# Editing a minibinder against dihydroorotate dehydrogenase

Target, dihydroorotate dehydrogenase from Pseudomonadota: MIYKLFKTPEWQALKADGTTLGAPIDRDDGYIHFSTADQVAETAAKHFAQAEGLWLIGVEDAAVADNLRWEESRGGAKFPHLYAPLRMDQVAWAQPLPLVDGAHDFPAGLT

Starting binder, 64 residues: GYYDDYYDYDYDDYYNDGLTRRQWRAFIRGWVIATRLQQRYGLTRSEFRRAIRLIIRLIRLAVR

Modelled complex:
């Protein structure tokens, strides 16, 4: 499973349009940035610190496999990059990701 | 990391660029083509962003 953090307007736009090019930086980079279960908490802390109105979006690797690439970031770790639009029918689940006591409250059992 | 460059965009001002629904669907198609060209020919971020900006201009002219 790979994970995307969307702000509420981005999530609402995906639901309304049926497809998205990701956040503005994803659109500008030419691929949608995702995180693994092991990466997503750091993604939230580093790039979404103190942000409210986040949604955690779960996508199965198999649903996007044809356009998914695992590419090294500056730190050497590989991140999942989707070189295609994300469709609503590829979303396995989505839920609010609340900010609780200065940290985002992730669900248990992310895989 | 997740974003290797600084991430400080205002979502509300940037999303959809004021495109109509028809224009947005056309832009998605253009973005797919540009993304495939980026993969095949190794476009820089600057070149990709330039390509995207030109695509938006063409769509605004051609798609009502």
């Amino acid at each position: 499973m790979i994970y995307k953090l969307f702000k509420t307007p981005e999530w609402q736009a995906l639901k309304a349009d049926g497809t998205t090019l990701g956040a503005p930086i994803d659109r500008d980079d030419g691929y949608i940035h995702f995180s693994t279960a092991d990466q997503v908490a750091e993604t939230a802390a580093k790039h979404f610190a103190q942000a409210e109105g986040l949604w955690l979006i779960g996508v199965e690797d198999a649903a996007v496999a044809d356009n998914l690439r695992w590419e090294e970031s500056r730190g050497g770790a590989k991140f999942p990059h989707l070189y295609a639009p994300l469709r609503m029918d590829q979303v396995a689940w989505a839920q609010p990701l609340p900010l609780v006591d200065g940290a985002h409250d992730f669900p248990a059992g992310l895989t | 990391g997740y974003y290797d460059d600084y991430y400080d965009y205002d979502y509300d001002d940037y999303y959809n660029d004021g495109l109509t629904r028809r224009q947005w669907r056309a832009f998605i198609r253009g973005w797919v083509i540009a993304t495939r060209l980026q993969q095949r020919y190794g476009l820089t971020r600057s070149e990709f962003r330039r390509a995207i900006r030109l695509i938006i201009r063409l769509i605004r002219l051609a798609v009502r």

The site includes the target's helical P24–D29 segment, the adjoining loop residues L21, G30 and H33, helical H47, and a loop at Y83–P85. The binder meets it with a long N-terminal loop and two helices.

All structures and outcomes here are computer predictions, not laboratory measurements. Each trial edits the best binder so far, the working design, and is compared with it.

## Trial 1: F27L/Q39I

In the binder's first helix, F27 rests against target L21 and R27, and Q39 against target Y83. What happens with aliphatic side chains at both?

Result: The pair is expected to enhance affinity and becomes the working design. Binder L27 keeps only target L21, while I39 stays against target Y83. Isoleucine may suit that aromatic ring better, though neither edit is tested alone.

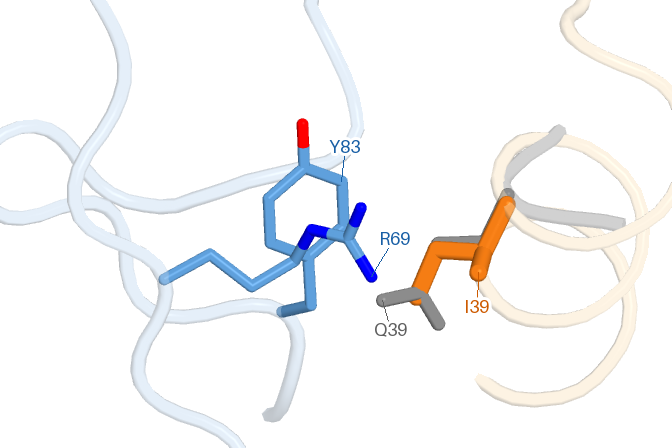
Q39I beside target R69 and Y83, with the old side chain gray, the new one orange and target residues blue. Here and below, any dashes link polar atoms that lie close in one sampled model; some don't hold up in repeat predictions, and the text doesn't count them.

## Trial 2: G1A/D12S

In the loop, G1 makes a backbone hydrogen bond to target S73, and D12 a salt bridge with target K7. How do alanine and serine compare?

Result: Predicted affinity is about the same, so neither edit is kept. A1 touches target K46 instead and S12 has no lasting partner. A new salt bridge from binder D4 to target R74 may compensate.

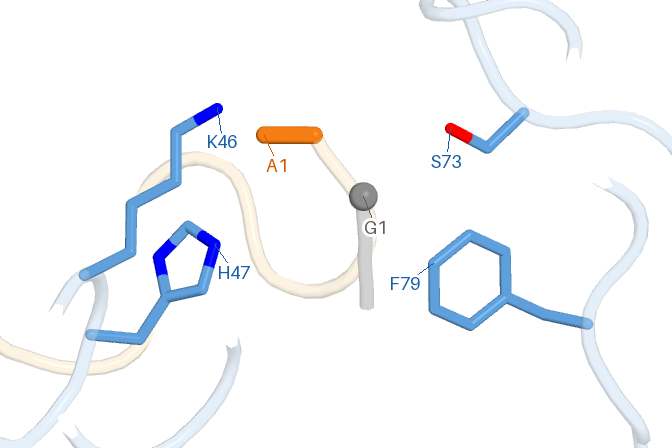
G1A with target K46, H47, S73 and F79.

## Trial 3: T35M/F48H

T35 hydrogen-bonds to the backbone of target G30 and touches target Y83. Binder F48, in the second helix, covers target D28–G30. What do methionine and histidine do here?

Result: The variant comes out far behind in the prediction, with no reliable placement. Methionine lacks the hydroxyl and histidine is more polar than phenylalanine; either could matter.

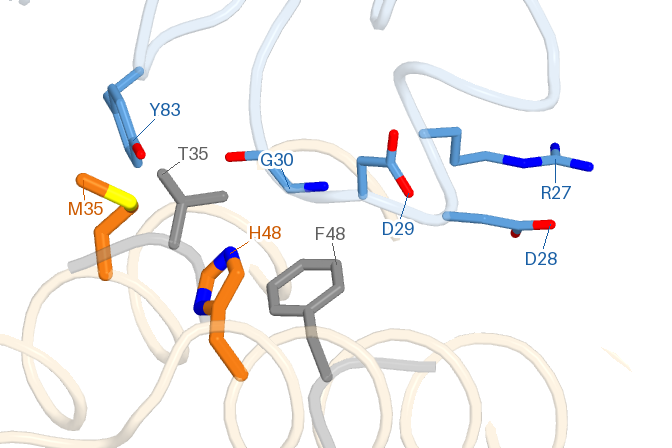
T35M/F48H overlaid on the working design's pose, near target R27–G30 and Y83.

## Trial 4: Y11E

Loop residue Y11 lies against target P24 and F48. What if it becomes an acid?

Result: The prediction hardly moves, and Y11 stays. E11 forms a salt bridge with target K7 while binder Y9 takes up target P24, suggesting that the loop can trade contacts.

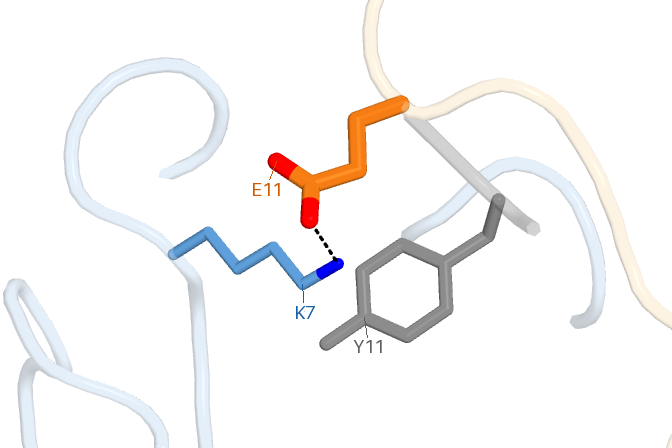
Y11E near target K7, with the old binder overlaid on the new pose.

## Trial 5: W31N

W31, in the first helix, nestles among target L21, R27, G30, Y31, A84 and P85 and hydrogen-bonds to the backbone of target R27. Can asparagine stand in?

Result: This edit is expected to reduce affinity sharply, and the binder's position becomes uncertain. Asparagine can donate a hydrogen bond but probably cannot fill the indole's space.

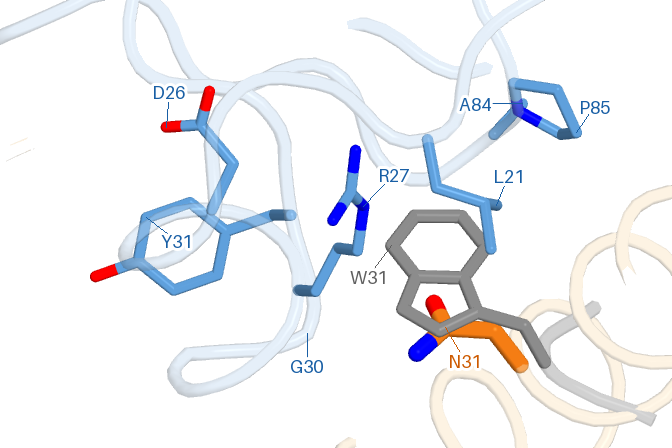
W31N among target L21, R27, G30, Y31, A84 and P85.

## Trial 6: Y2R/W31D

Y2 hydrogen-bonds to target K4 and H33 and touches target F34, S35, T43, H47 and F48. W31 sits between target L21 and P85. How do charges fare at both positions?

Result: They fall far behind in the prediction, without a trustworthy pose. Given W31N, losing the tryptophan could be explanation enough, so the effect of Y2R is unknown.

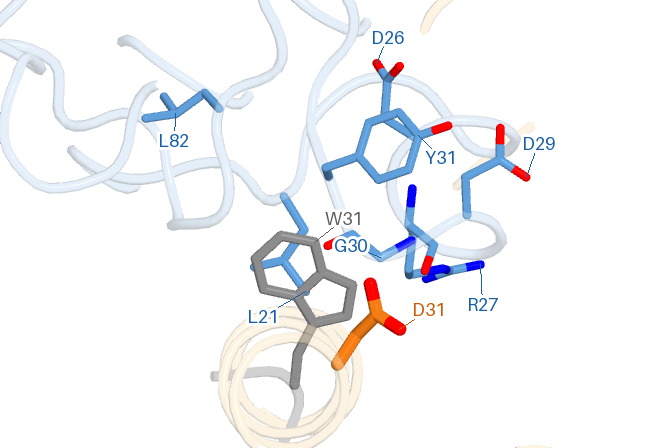
W31D overlaid on the working design's pose, near target L21, R27, G30 and Y31.

## Trial 7: Y9E/L27I

Loop residue Y9 touches target D28, and L27 touches target L21. What follows from glutamate and isoleucine?

Result: A large drop in affinity is predicted, and no dependable pose emerges. E9 might repel target D28, and isoleucine, branched close to the backbone, may fit the helix poorly.

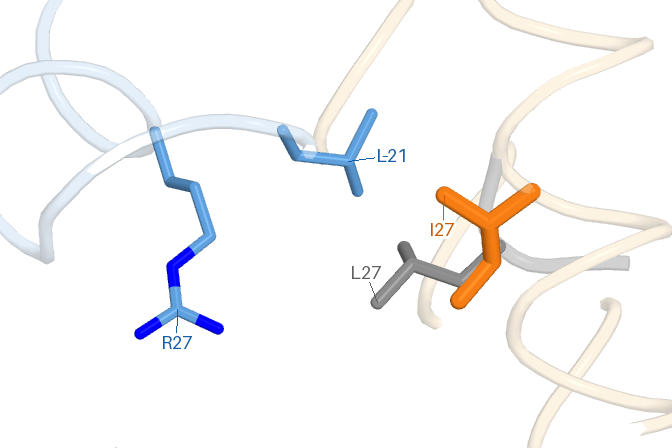
L27I beside target L21 and R27.

## Trial 8: D17N/L27I

Binder D17, in the loop, has no persistent partner, while L27 leans on target L21. What if L27I is paired with neutralizing this acid?

Result: This variant also comes out far behind in the prediction. N17 finds no partner, and I27 only grazes target L21. L27I, shared with the previous trial, is the likelier cause, though it is never isolated.

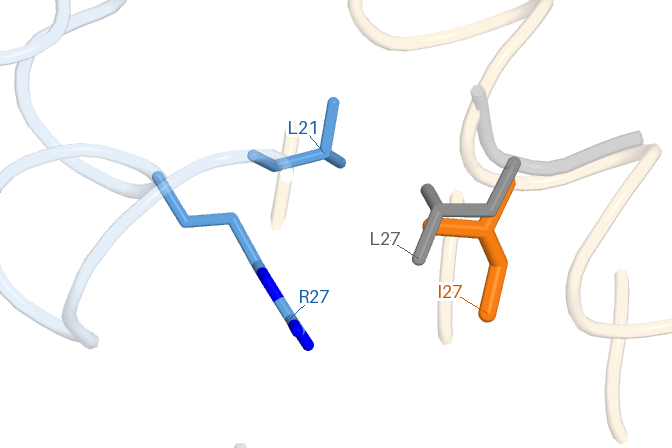
L27I with target L21 and R27.

## Trial 9: Y7N/I28G

Y7, in the loop, brushes target H47, and I28, in the first helix, contacts target T19 and L21. What does shrinking both do?

Result: It is expected to reduce affinity greatly, leaving the binding mode unresolved. Glycine removes a hydrophobic side chain and may loosen the helix, but Y7N could contribute too.

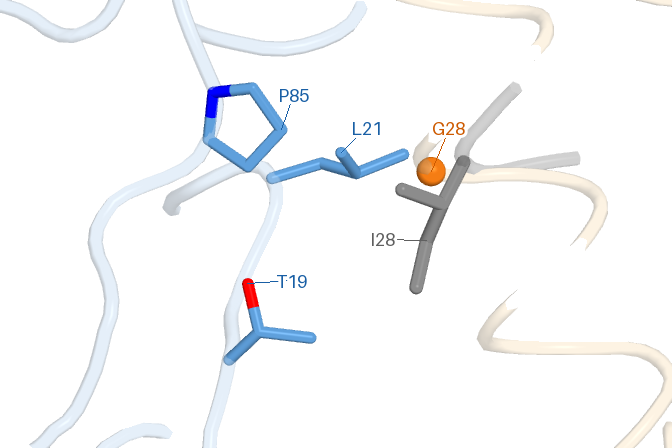
I28G near target T19, L21 and P85.

## Trial 10: D17L

Binder D17 makes no lasting contact in the working design. How does leucine fare there?

Result: D17L comes out ahead in the prediction and joins the working design. L17 settles against target R27, probably using the nonpolar stretch of the arginine side chain.

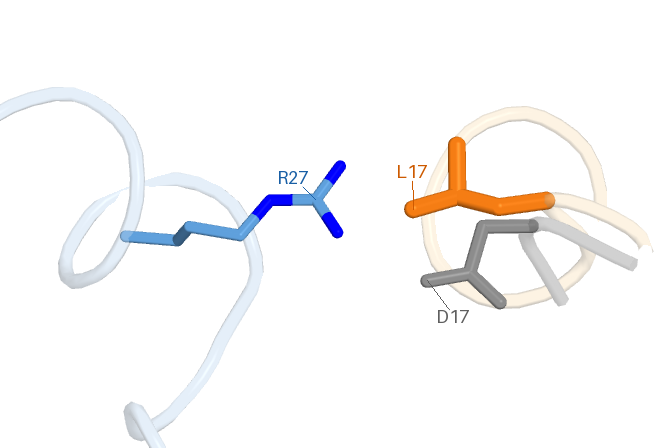
D17L next to target R27.

## Trial 11: D4K/T35S

Loop residue D4 lies against target S73 and R74, while T35 meets target G30 and Y83. What comes of reversing the charge and removing a methyl group?

Result: Predicted affinity falls steeply. K4 of the binder only skims target H47, possibly repelled by target R74, and binder Y2 loses hydrogen bonds. S35 keeps its bond to target G30 but loses target Y83.

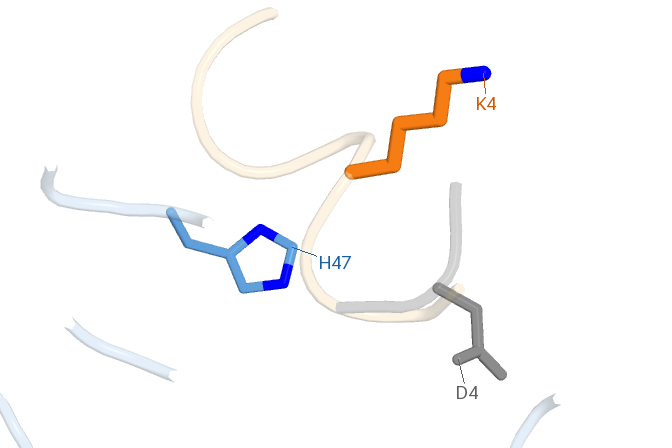
D4K near target H47, with the old binder overlaid on the new pose.

## Trial 12: W31V

W31 spans target L21, R27 and P85. Can a small hydrophobic residue do the same job?

Result: Valine is expected to reduce affinity severely. The binder adopts another pose, with V31 against target A103. Together with W31N, this suggests that the site needs the large ring, beyond hydrophobicity alone.

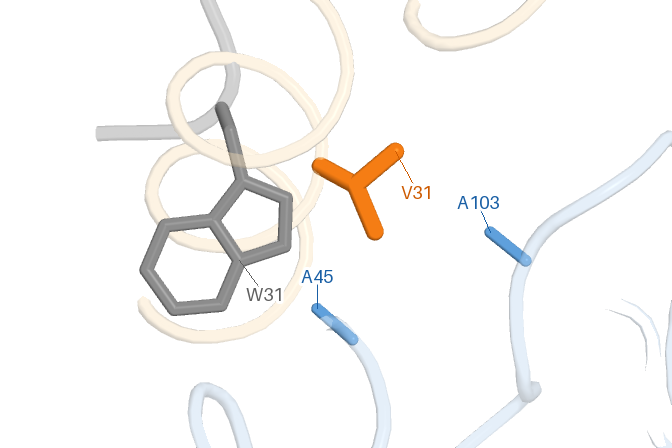
W31V near target A45 and A103, with the old binder overlaid on the new pose.

## Trial 13: Y3N/F48N

Y3 hydrogen-bonds to target K4 and touches target I25, H33 and H47. Binder F48 lies over target D28–G30. What if both rings become amides?

Result: The pair lands far behind in the prediction. N3 hydrogen-bonds to target K46 and H47, and N48 to the backbone of target D29. These bonds apparently cannot replace the aromatic packing.

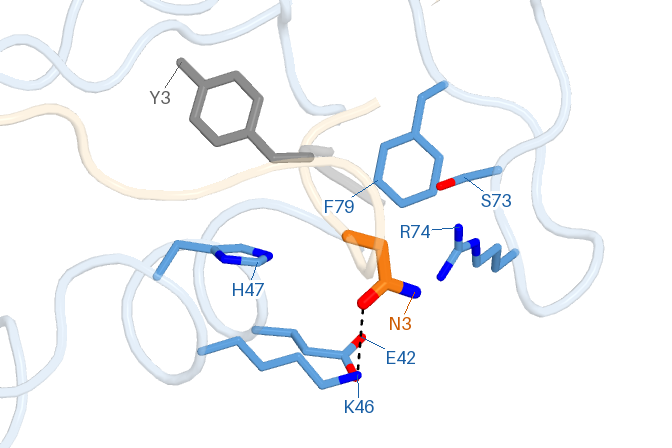
Y3N near target K46, H47, S73 and R74, with the old binder overlaid on the new pose.

## Trial 14: Y3Q/W24N

Y3 contacts target K4, I25, H33 and H47, and W24, in the first helix, contacts target L21. How do amides do at these positions?

Result: They are expected to reduce affinity substantially. Q3 makes only glancing contacts, N24 none that persist, and binder Y2 slips off target F34 and S35. Losing either ring could be responsible.

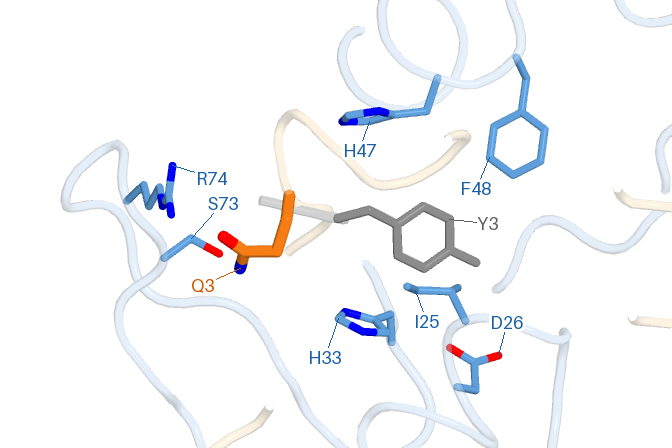
Y3Q with target I25, H33, H47, S73 and R74.

## Trial 15: D5E/I28L

Loop residue D5 forms a salt bridge with target R74, and I28 touches target T19 and L21. What do two conservative edits change?

Result: The design comes out behind in the prediction. L28 keeps both contacts and adds target P85, but E5 loses the salt bridge. That loss is a plausible cause, though untested alone.

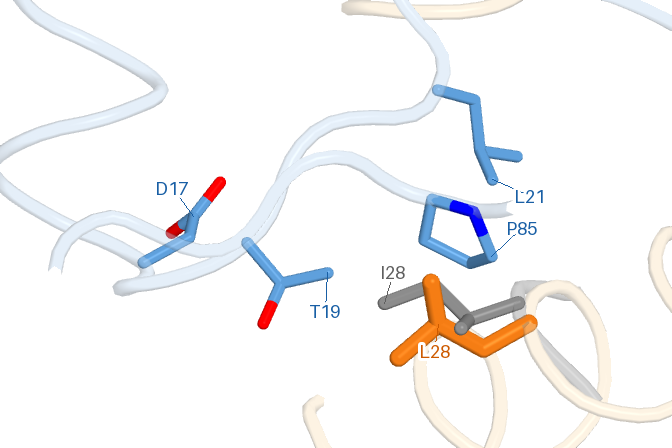
I28L beside target T19, L21 and P85.

## Trial 16: I28K/T35W

I28 sits against target T19 and L21, and T35 against target G30 and Y83. What happens with lysine and tryptophan?

Result: Much weaker binding is predicted, with no credible placement. Lysine brings charge to a largely nonpolar contact, and tryptophan may be too bulky beside target G30.

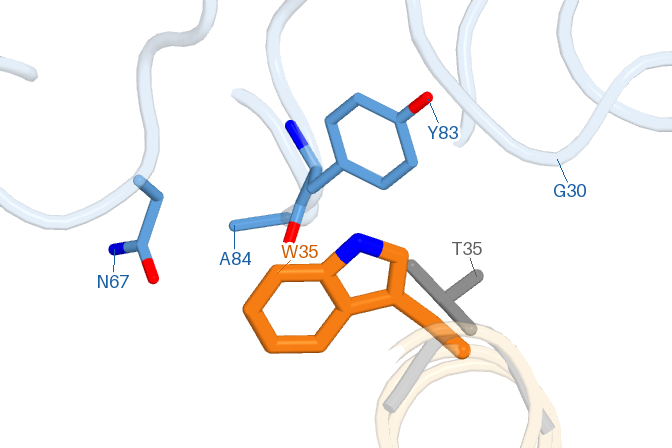
T35W near target G30, N67, Y83 and A84.

## Trial 17: A51I

A51, in the second helix, has no regular contact with the target. Does a larger side chain matter?

Result: Expected affinity is essentially unchanged, and A51 stays. I51 does not engage the target either, which probably explains the indifference.

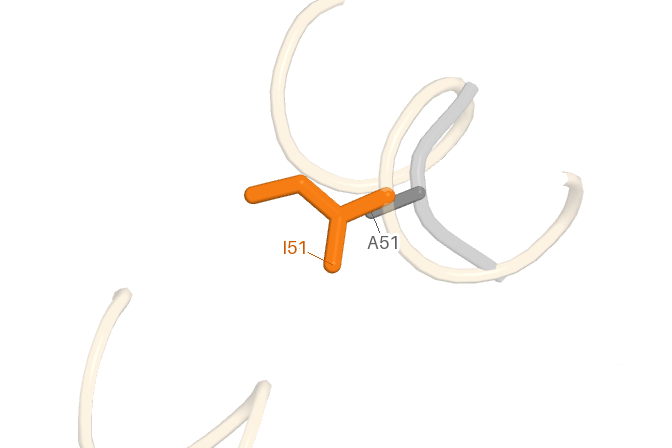
A51I, with no target residue close enough to draw.

## Trial 18: Y3F/I52P

Y3 hydrogen-bonds to target K4 and lies against target I25, H33 and H47. I52, in the second helix, grazes target D28. What do phenylalanine and proline bring?

Result: The variant trails far behind in the prediction and cannot be placed reliably. Proline probably disrupts the helix, so this says little about the hydroxyl of Y3.

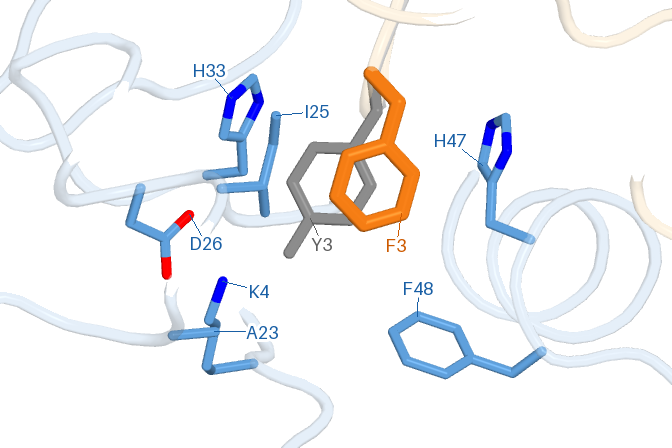
Y3F among target K4, I25, H33 and H47.

## Trial 19: Y14R/L27F

Loop residue Y14 touches target P24, R27 and D28, hydrogen-bonding to the last. L27 now only lightly meets target L21 and R27. What about arginine at 14, with phenylalanine restored at 27?

Result: The pair is expected to enhance affinity and is kept. F27 rests against target L21 and R27, while binder R14 and D12 make backbone hydrogen bonds to target R27. Closer enclosure of that arginine may explain the gain, which cannot be assigned to either edit alone.

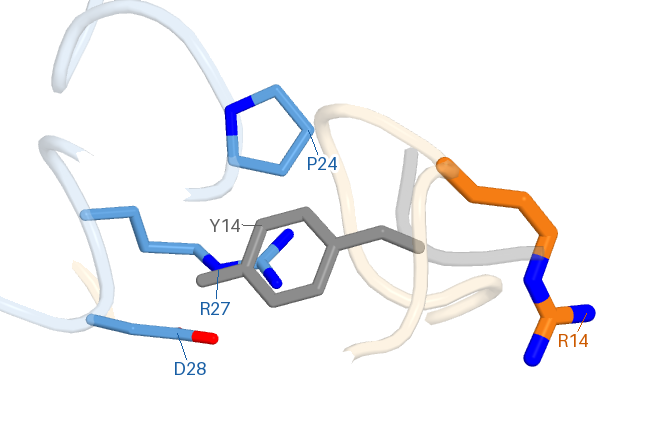
Y14R with target P24, R27 and D28.

## The final design

The best design overall carries Y14R/D17L/Q39I. It comes out far ahead of the start in the prediction, with a confidently modelled interface.

Final sequence: GYYDDYYDYDYDDRYNLGLTRRQWRAFIRGWVIATRLQIRYGLTRSEFRRAIRLIIRLIRLAVR

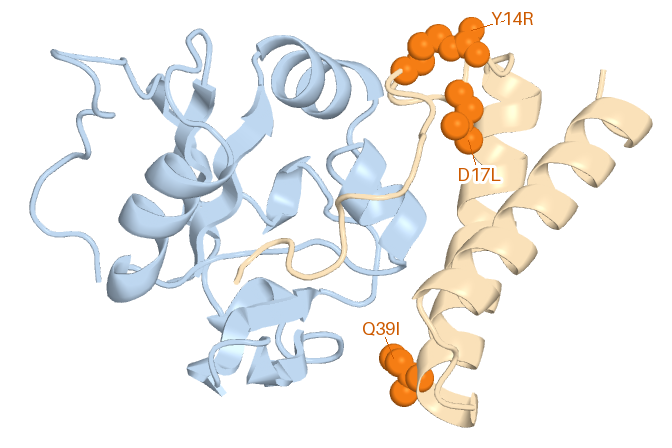
The final complex, with the target pale blue, the binder pale orange and side chains that differ from the start as orange spheres.

## What this target wants from a binder

The predictions most clearly favor tryptophan at binder position 31, filling the space between target L21, R27 and P85. They also favor leucine at 17, against target R27.

Other preferences rest on paired edits and are less certain. Near target L21, they are W24, I28 and phenylalanine or leucine at 27. Toward target G30 and Y83, they are the small, hydroxyl-bearing T35 and hydrophobic I39, with binder F48 covering target D28–G30. In the loop, aromatic Y2 and Y3 hold the region around target H33 and H47, acidic D4 and D5 face target R74, and R14 contacts target R27 through a backbone hydrogen bond.

The predictions disfavor small replacements for W31, and variants with polar residues at 3, 24 or 48, isoleucine at 27, bulk at 35, lysine at 4 or 28, or glycine or proline within the helices. Positions 1, 11, 12 and 51 appear tolerant of the edits tried.